Nanobody edits against an ABM domain-containing protein

The target is an ABM domain-containing protein from Sordariomycetes fungi, and the sequence here may be just one domain of it. The site runs from a helical stretch through a loop into a strand, mixing hydrophobic side chains with charged ones and accessible backbone.

Target sequence: MASNHGISLHVTVYIDPENVSKFLEYFKPVYDKVVAEPECTFFEVYQSPEDPGTLHWVENWNQTTDWLLNVQIPKDYYKEYFAATEPMFVKPREFKVYNRLGSQYYTAK

Starting nanobody: AVQLQASGGGFVQPGGSLRLSCAASGFTFGFYIIGWFRQAPGKEREFVSAITLIAGRTYYADSVKGRFTISRDNSKNTVYLQMNSLRAEDTATYYCAAMLGGAVDDEGDYFYWGQGTQVTVSS

Here is the predicted structure of the unmutated complex.
């Protein structure tokens, strides 16, 4: 059986490059609330060097996919972010969940 | 928990119309993408149509474009699939599904699935 070491959520969004700064203005308040959640154990945001409007981030949670979808994602503090940013997407966001394999395959220095 | 219920299937002659409904409960409806898939006996499940609930963007498989129209009523937490000019090839069990993001035509990206509703197009 797979070990229960939590999950990693990988999100990619696709935005016109001229809107990246505006996207991040809406994103930052939600980022601040998410990283304050005790269940969130890692969060980092990346930008594609080839496509400046492509942003990617990783969120690790010490919880299950069911918890993420039924407890975390429904929180009200996402509403302004989703409403303001979804119209900016040039194609649908990508939202992938992975099982974490545990500390044997995790290092941060 | 999130639940999706597909309904509105039935028997119809070629050239006829049906409207399917996908009613959702248990989540804030507005930030999901709702998709319709179908599966005929002995075939793989295939993408039909999808809608983004906030922006209202619509997507269609080439085989249904121009004949089917997807729409939403966020006040009723419901997505509709209007199926016009139905053909025998449209006979299948139709499923609605929800995701937060991904390729609209990749069933593996959808987290929640409704029961199917049967559509039969026969003379």
């Amino acid at each position: 059986m797979a070990s229960n070491h939590g999950i990693s959520l990988h999100v990619t969004v696709y935005i016109d490059p001229e809107n990246v700064s505006k996207f991040l203005e809406y994103f930052k308040p939600v980022y601040d609330k998410v990283v304050a959640e005790p269940e969130c154990t890692f969060f980092e945001v990346y930008q594609s060097p080839e496509d400046p409007g492509t942003l990617h981030w990783v969120e690790n949670w010490n919880q299950t996919t069911d918890w993420l979808l039924n407890v975390q994602i429904p929180k009200d503090y996402y509403k302004e972010y989703f409403a303001a940013t979804e119209p900016m997407f040039v194609k649908p966001r990508e939202f992938k969940v992975y099982n974490r394999l545990g500390s044997q395959y995790y290092t941060a220095k | 928990a999130v639940q999706l219920q597909a309904s509105g299937g039935g028997f119809v002659q070629p050239g006829g119309s049906l409207r399917l409904s996908c009613a959702a409960s248990g989540f804030t409806f507005g930030f999901y993408i709702i998709g319709w898939f179908r599966q005929a006996p002995g075939k793989e499940r295939e993408f039909v149509s999808a809608i983004t609930l906030i922006a209202g963007r619509t997507y269609y498989a080439d085989s249904v474009k121009g004949r089917f129209t997807i729409s939403r009523d966020n006040s009723k937490n419901t997505v509709y699939l209007q199926m016009n000019s139905l053909r025998a090839e449209d006979t299948a069990t139709y499923y609605c599904a929800a995701m937060l993001g991904g390729a609209v035509d990749d069933e593996g990206d959808y987290f929640y699935w409704g029961q199917g509703t049967q559509v039969t197009v026969s003379s």

All structures and outcomes here are computed rather than measured, so every verdict on binding is a prediction. Numbering is sequential along each chain and follows no antibody scheme.

At the start, the binder's CDR1 rests on target Ile73 and Phe82, CDR2 covers the target from Phe82 to Pro92, and CDR3 runs along target Arg93 to Val97 while reaching Leu69, Asn70 and Ile73. Each design makes one edit to the running best, initially this nanobody, and only improvements are carried forward.

Lysine in place of Thr52 is likely, relative to the running best, very detrimental to binding. This CDR2 threonine only grazes target Glu86. Lysine might seem a natural partner for that acid, but the model finds no reliable binding pose, perhaps because the longer side chain lacks room.

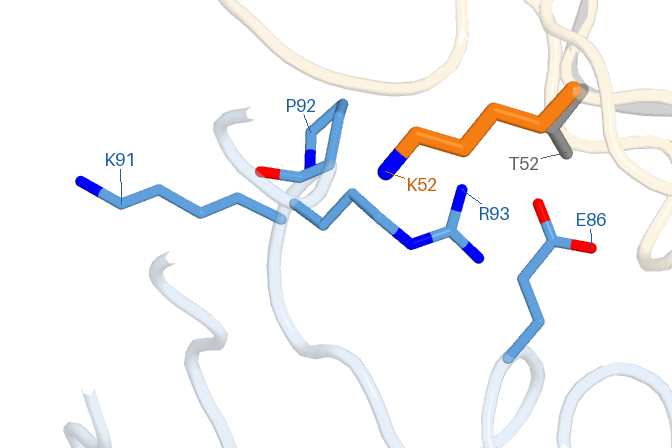
Lysine (orange) in place of Thr52 (gray), overlaid on the earlier pose, with target Glu86, Lys91 and Arg93 in blue. Dashes in these pictures mark polar contacts in a single prediction; the description keeps to bonds found in a majority of the models.

With the running best as the baseline, glycine in place of Arg57 lowers predicted affinity. The arginine reaches from CDR2 to hydrogen-bond with the target backbone at Pro87 and Phe89. Glycine has no side chain to do that, and the pose becomes uncertain, suggesting these bonds help anchor CDR2.

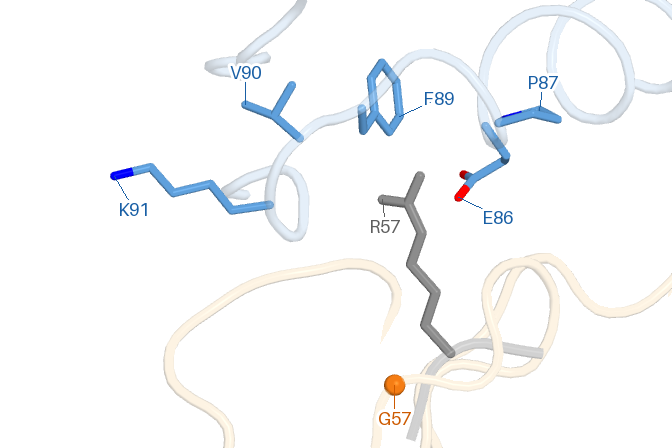
Glycine in place of Arg57, with target Pro87 and Phe89.

When you put histidine in place of Phe111, predicted affinity roughly holds. The CDR3 phenylalanine lies against target Leu69, Phe95 and Val97, whereas histidine just brushes Phe95. That much hydrophobic contact seems dispensable here, but with no gain the binder keeps Phe111.

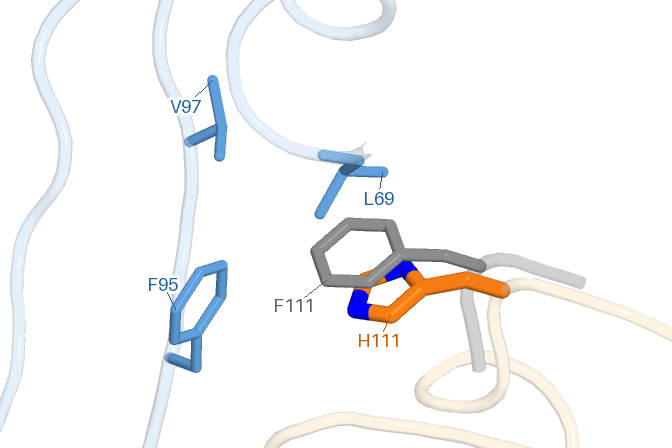
Histidine in place of Phe111, with target Leu69, Phe95 and Val97.

Swapping in tyrosine in place of Phe31 is expected to give a stronger binder. The CDR1 phenylalanine touches target Ile73 and Phe82. Tyrosine sits against target Tyr78, Lys79 and Phe82 and hydrogen-bonds to the Lys79 backbone, so its hydroxyl plausibly secures the ring. The backbones of binder Ile54 and Ala55 also gain bonds to target Glu86. This becomes the running best.

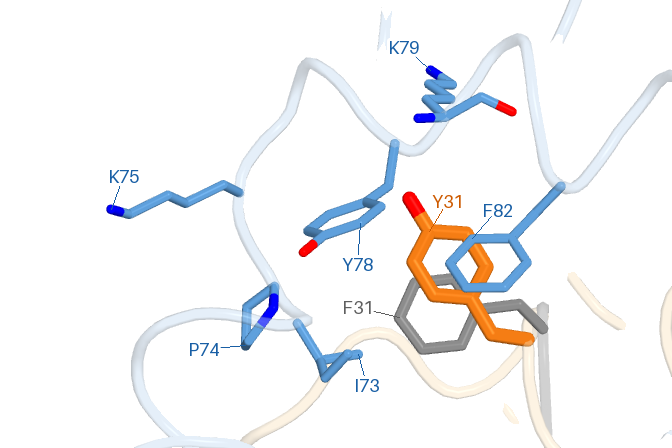
Tyrosine in place of Phe31, with target Ile73, Tyr78, Lys79 and Phe82.

Aspartate in place of Tyr31 is predicted to be very detrimental to binding. It gives up the ring that rests on target Tyr78, Lys79 and Phe82, and no dependable pose emerges. A short, charged side chain probably cannot fill this largely hydrophobic spot, even with a lysine nearby.

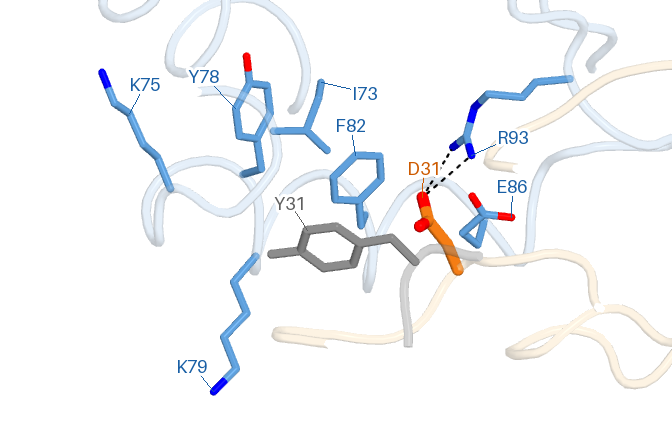
Aspartate in place of Tyr31, with target Tyr78, Lys79 and Phe82.

Against the running best, tyrosine in place of Gly102 sharply lowers predicted affinity. This CDR3 glycine makes a backbone-to-backbone hydrogen bond with target Arg93. With tyrosine the binder cannot be placed with confidence, possibly because so close an approach needs glycine's small size or flexibility.

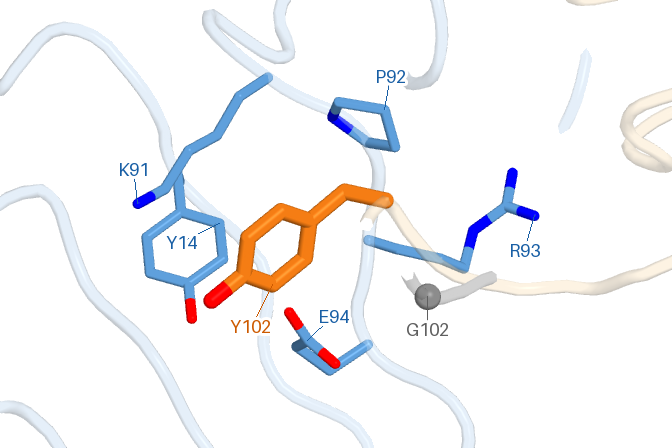
Tyrosine in place of Gly102, overlaid on the earlier pose, with target Pro92, Arg93 and Glu94.

When you put phenylalanine in place of Leu100, predicted affinity falls steeply. The CDR3 leucine nestles against target Ile73 and Phe95 while its backbone bonds to Arg93. Phenylalanine keeps all that and adds packing with target Phe82 and Arg93, but binder Ile54 loses target Pro87. The larger ring may disturb the fit elsewhere, so extra contacts need not mean progress.

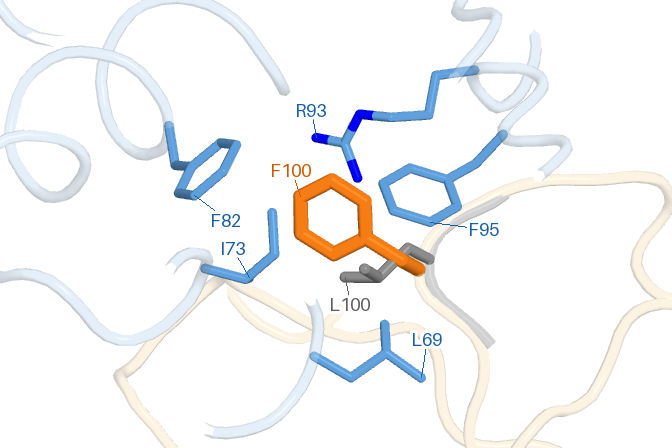
Phenylalanine in place of Leu100, with target Ile73, Phe82, Arg93 and Phe95.

Swapping in serine in place of Gly102 is expected to leave a much weaker binder. The bond to target Arg93 survives, and serine adds one to the target's Phe95 backbone. Binder Tyr31 gains a backbone bond to target Arg93, while binder Ala55 loses its bond to target Glu86. These contacts hardly explain the drop; the loop may need a conformation that glycine adopts more easily.

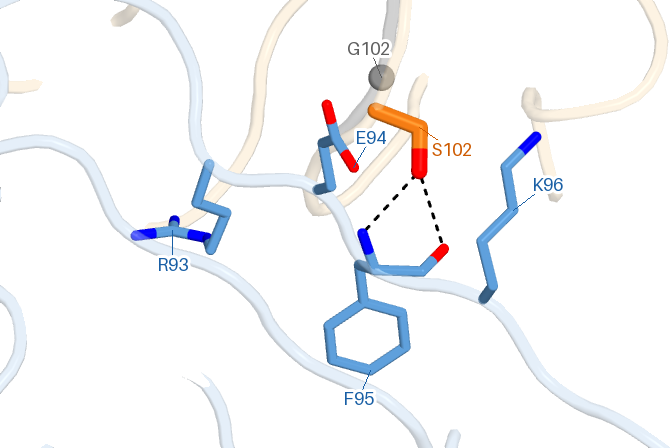
Serine in place of Gly102, with target Arg93 and Phe95.

Glutamine in place of Leu100 is predicted to be highly detrimental to binding. No convincing pose is found. Where leucine offers hydrocarbon to target Ile73 and Phe95, glutamine brings an amide, which is probably costly to bury without hydrogen-bond partners.

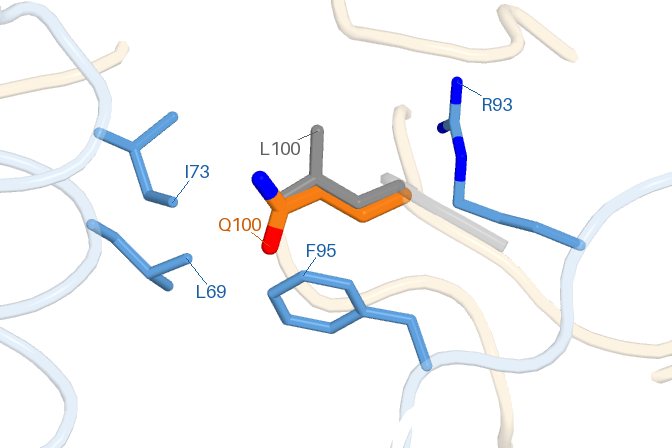
Glutamine in place of Leu100, overlaid on the earlier pose, with target Ile73 and Phe95.

With the running best as the baseline, asparagine in place of Tyr32 lowers computed affinity. The CDR1 tyrosine only skims target Leu69, while asparagine touches and hydrogen-bonds to target Glu86. Binder Phe29 picks up target Lys79, but binder Tyr31 trades its packing on target Lys79 and Phe82 for a bond to the Leu69 backbone, and binder Ile54 loses target Ala83. The rearrangement seems to cost more than it earns.

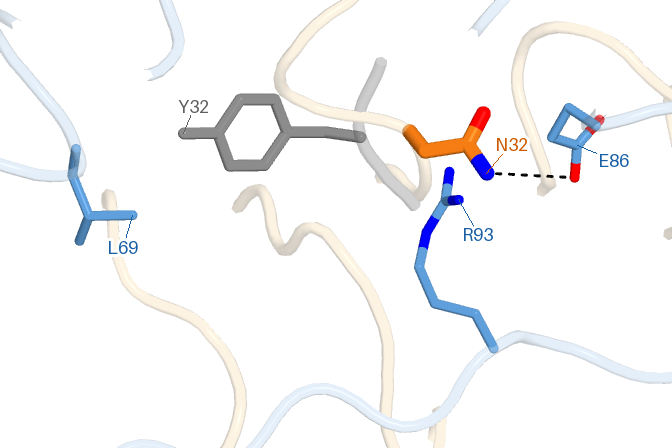
Asparagine in place of Tyr32, with target Leu69 and Glu86.

When you put asparagine in place of Tyr31, modelled affinity falls. Of the tyrosine's target partners, Tyr78, Lys79 and Phe82, only Phe82 remains, and binder Ile54 loses its backbone bond to target Glu86. As with aspartate, a small polar group appears a poor substitute for the ring.

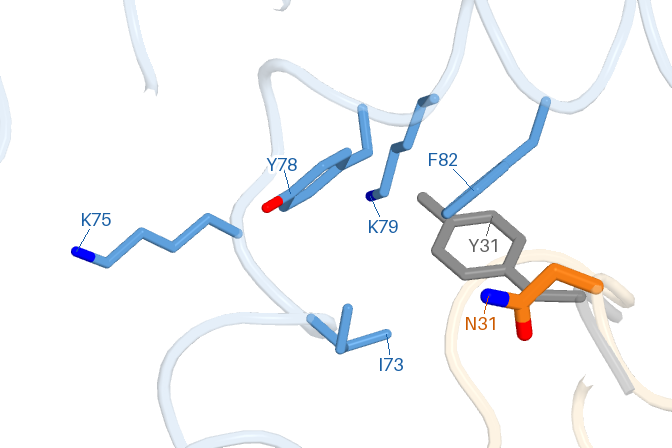
Asparagine in place of Tyr31, with target Tyr78, Lys79 and Phe82.

Arginine in place of Leu100 is expected to leave a far weaker binder. The model cannot settle on a pose with this long, charged side chain where leucine meets target Ile73 and Phe95. Together with phenylalanine and glutamine, this suggests the position is selective for both shape and hydrophobicity.

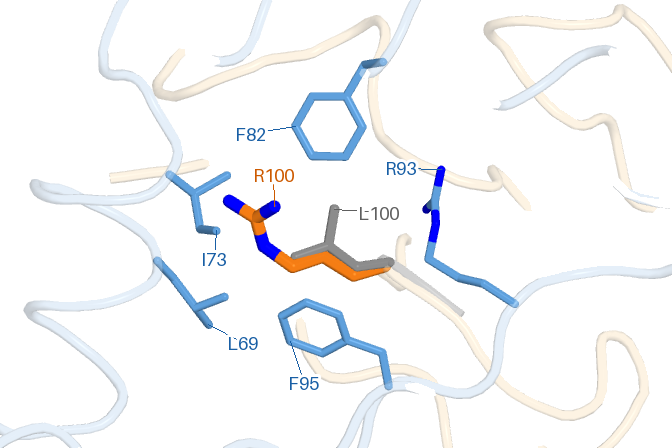
Arginine in place of Leu100, overlaid on the earlier pose, with target Ile73, Arg93 and Phe95.

Asparagine in place of Leu53 is predicted to be detrimental to binding. The CDR2 leucine makes only glancing contact with target Glu86, and asparagine bonds to that residue through its own backbone. The contacts do not explain the loss.

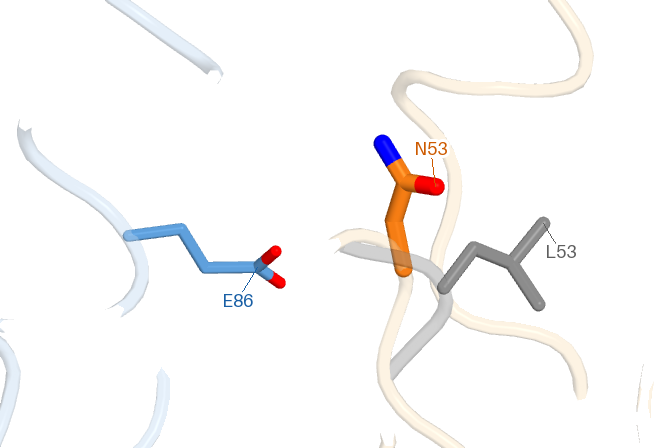
Asparagine in place of Leu53, with target Glu86.

Compared with the running best, methionine in place of Ile54 lowers predicted affinity. In CDR2, isoleucine covers target Phe82, Ala83, Glu86 and Pro87. Methionine retains most of this, including the backbone bond to Glu86, but misses Pro87. The branched, less flexible isoleucine may match this helix surface better.

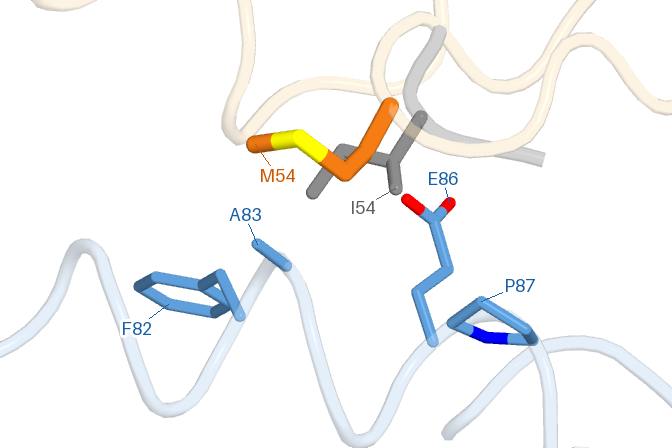
Methionine in place of Ile54, with target Phe82, Ala83, Glu86 and Pro87.

When you put tryptophan in place of Asp109, predicted affinity falls. The CDR3 aspartate forms a salt bridge with target Lys96, which tryptophan exchanges for packing along target Glu94, Phe95 and Lys96. Binder Tyr31 gains a backbone bond to target Arg93, and binder Ile54 loses target Pro87. The charge pair seems worth more than the added surface.

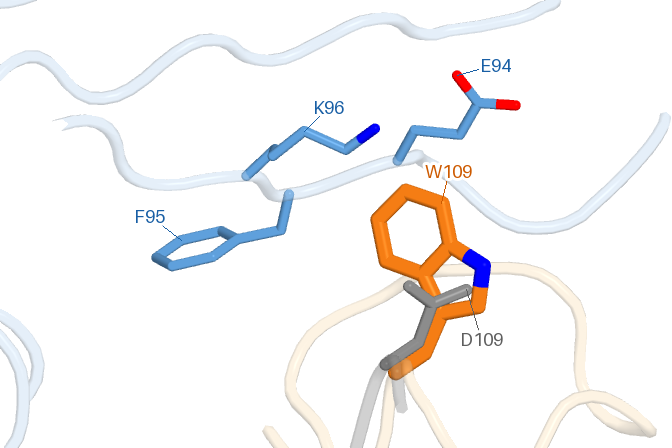
Tryptophan in place of Asp109, with target Glu94, Phe95 and Lys96.

Swapping in methionine in place of Gly101 is expected to leave a much weaker binder. This CDR3 glycine lightly touches target Arg93, Glu94 and Phe95, and methionine yields no trustworthy pose. Glycine's value may lie in letting the loop sit close to the strand.

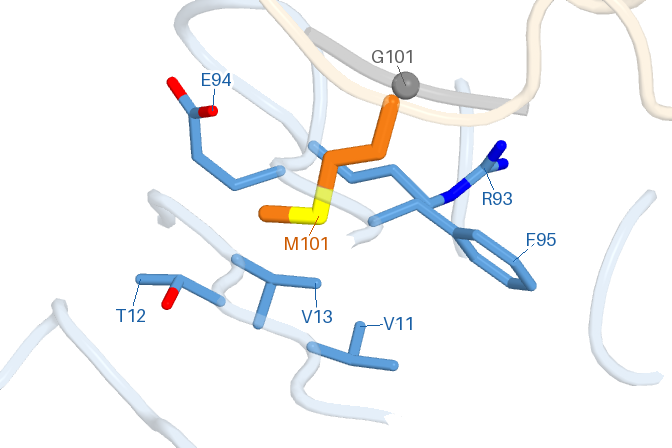
Methionine in place of Gly101, overlaid on the earlier pose, with target Arg93, Glu94 and Phe95.

Proline in place of Phe111 is predicted to be very detrimental to binding. Packing on target Leu69 and Phe95 disappears. Binder Thr52 and Ala55 gain contacts with target Glu86, but binder Tyr31 stops packing on target Lys79, and binder Ile54 loses target Ala83 and its bond to Glu86. Since histidine is tolerated with little contact, proline's backbone constraint is the likelier cause.

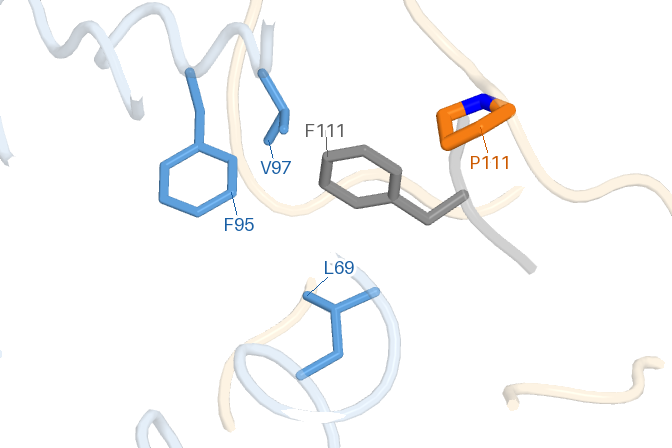
Proline in place of Phe111, with target Leu69, Phe95 and Val97.

Against the running best, leucine in place of Tyr112 greatly lowers computed affinity. The CDR3 tyrosine leans on target Leu69 and hydrogen-bonds to Asn70. Leucine makes no lasting contact with the target, presumably lacking both the reach and the hydroxyl.

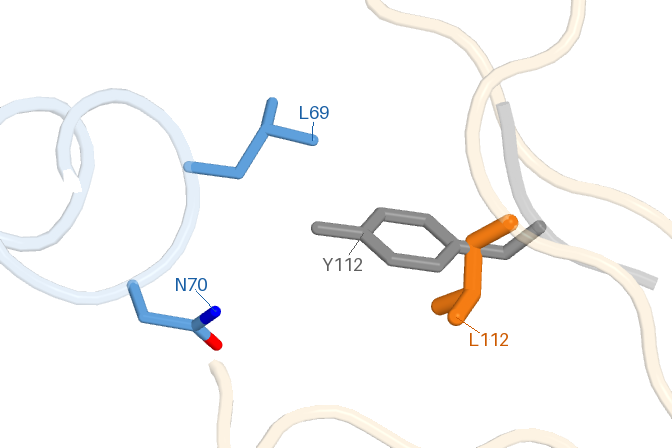
Leucine in place of Tyr112, with target Leu69 and Asn70.

When you put methionine in place of Ile34, predicted affinity rises sharply. Neither residue at this CDR1 position touches the target consistently. However, binder Tyr31 gains packing on target Pro74, a bond to the Lys75 backbone, and a bond from its own backbone to target Arg93, while binder Tyr112 lets go of target Leu69 and Asn70. This position usually faces into a nanobody's core, so methionine may reseat CDR1 from beneath. The edit is kept.

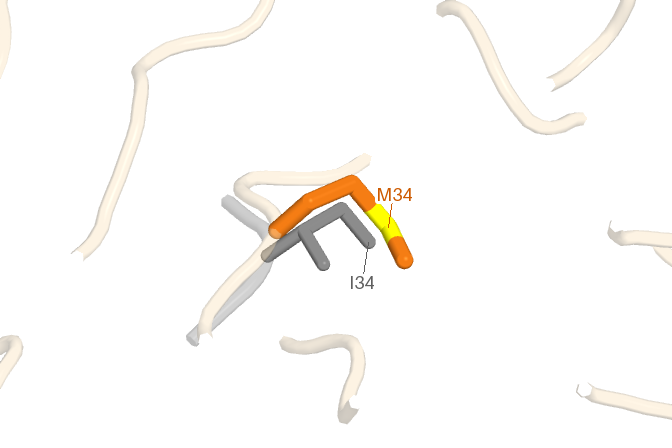
Methionine in place of Ile34, with no target residue near enough to draw.

The best design overall carries tyrosine in place of Phe31 and methionine in place of Ile34. It is predicted to bind far better than the start, with a confidently modelled interface.

Final sequence: AVQLQASGGGFVQPGGSLRLSCAASGFTFGYYIMGWFRQAPGKEREFVSAITLIAGRTYYADSVKGRFTISRDNSKNTVYLQMNSLRAEDTATYYCAAMLGGAVDDEGDYFYWGQGTQVTVSS

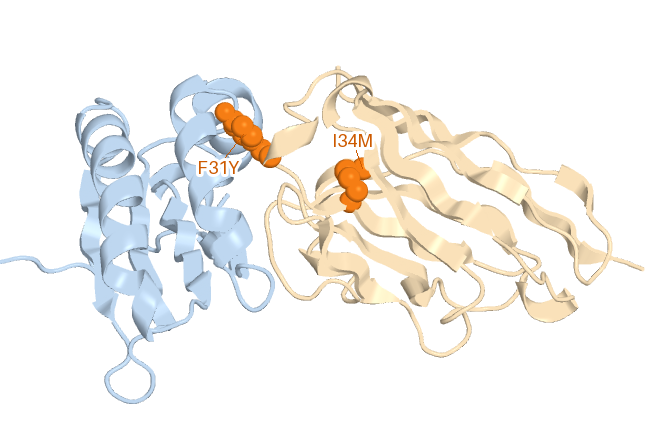
The final complex, with the target pale blue, the binder pale orange, and binder Tyr31 and Met34 as orange spheres.

For this target, the predictions favor an aromatic ring at binder position 31, preferably tyrosine, which lies among target Ile73, Pro74, Tyr78, Lys79 and Phe82 and bonds to the nearby backbone. Methionine at binder position 34 appears to support it indirectly. In CDR2 they favor leucine at 53 and branched isoleucine at 54 against the helix around target Glu86, and arginine at 57 to reach the target backbone.

In CDR3 they favor leucine at 100 against target Ile73 and Phe95, glycines at 101 and 102 beside the strand, and aspartate at 109 opposite target Lys96. Binder position 111 accepts phenylalanine or histidine. Tyrosine is preferred to leucine at 112, although its contacts are absent from the final model.

The predictions argue against small polar residues at binder positions 31, 32 and 53, lysine at 52, extra bulk or polarity at 100, side chains at either glycine, and proline at 111. Several designs gain a local contact and still fare worse, so judge an edit by what happens across the whole interface.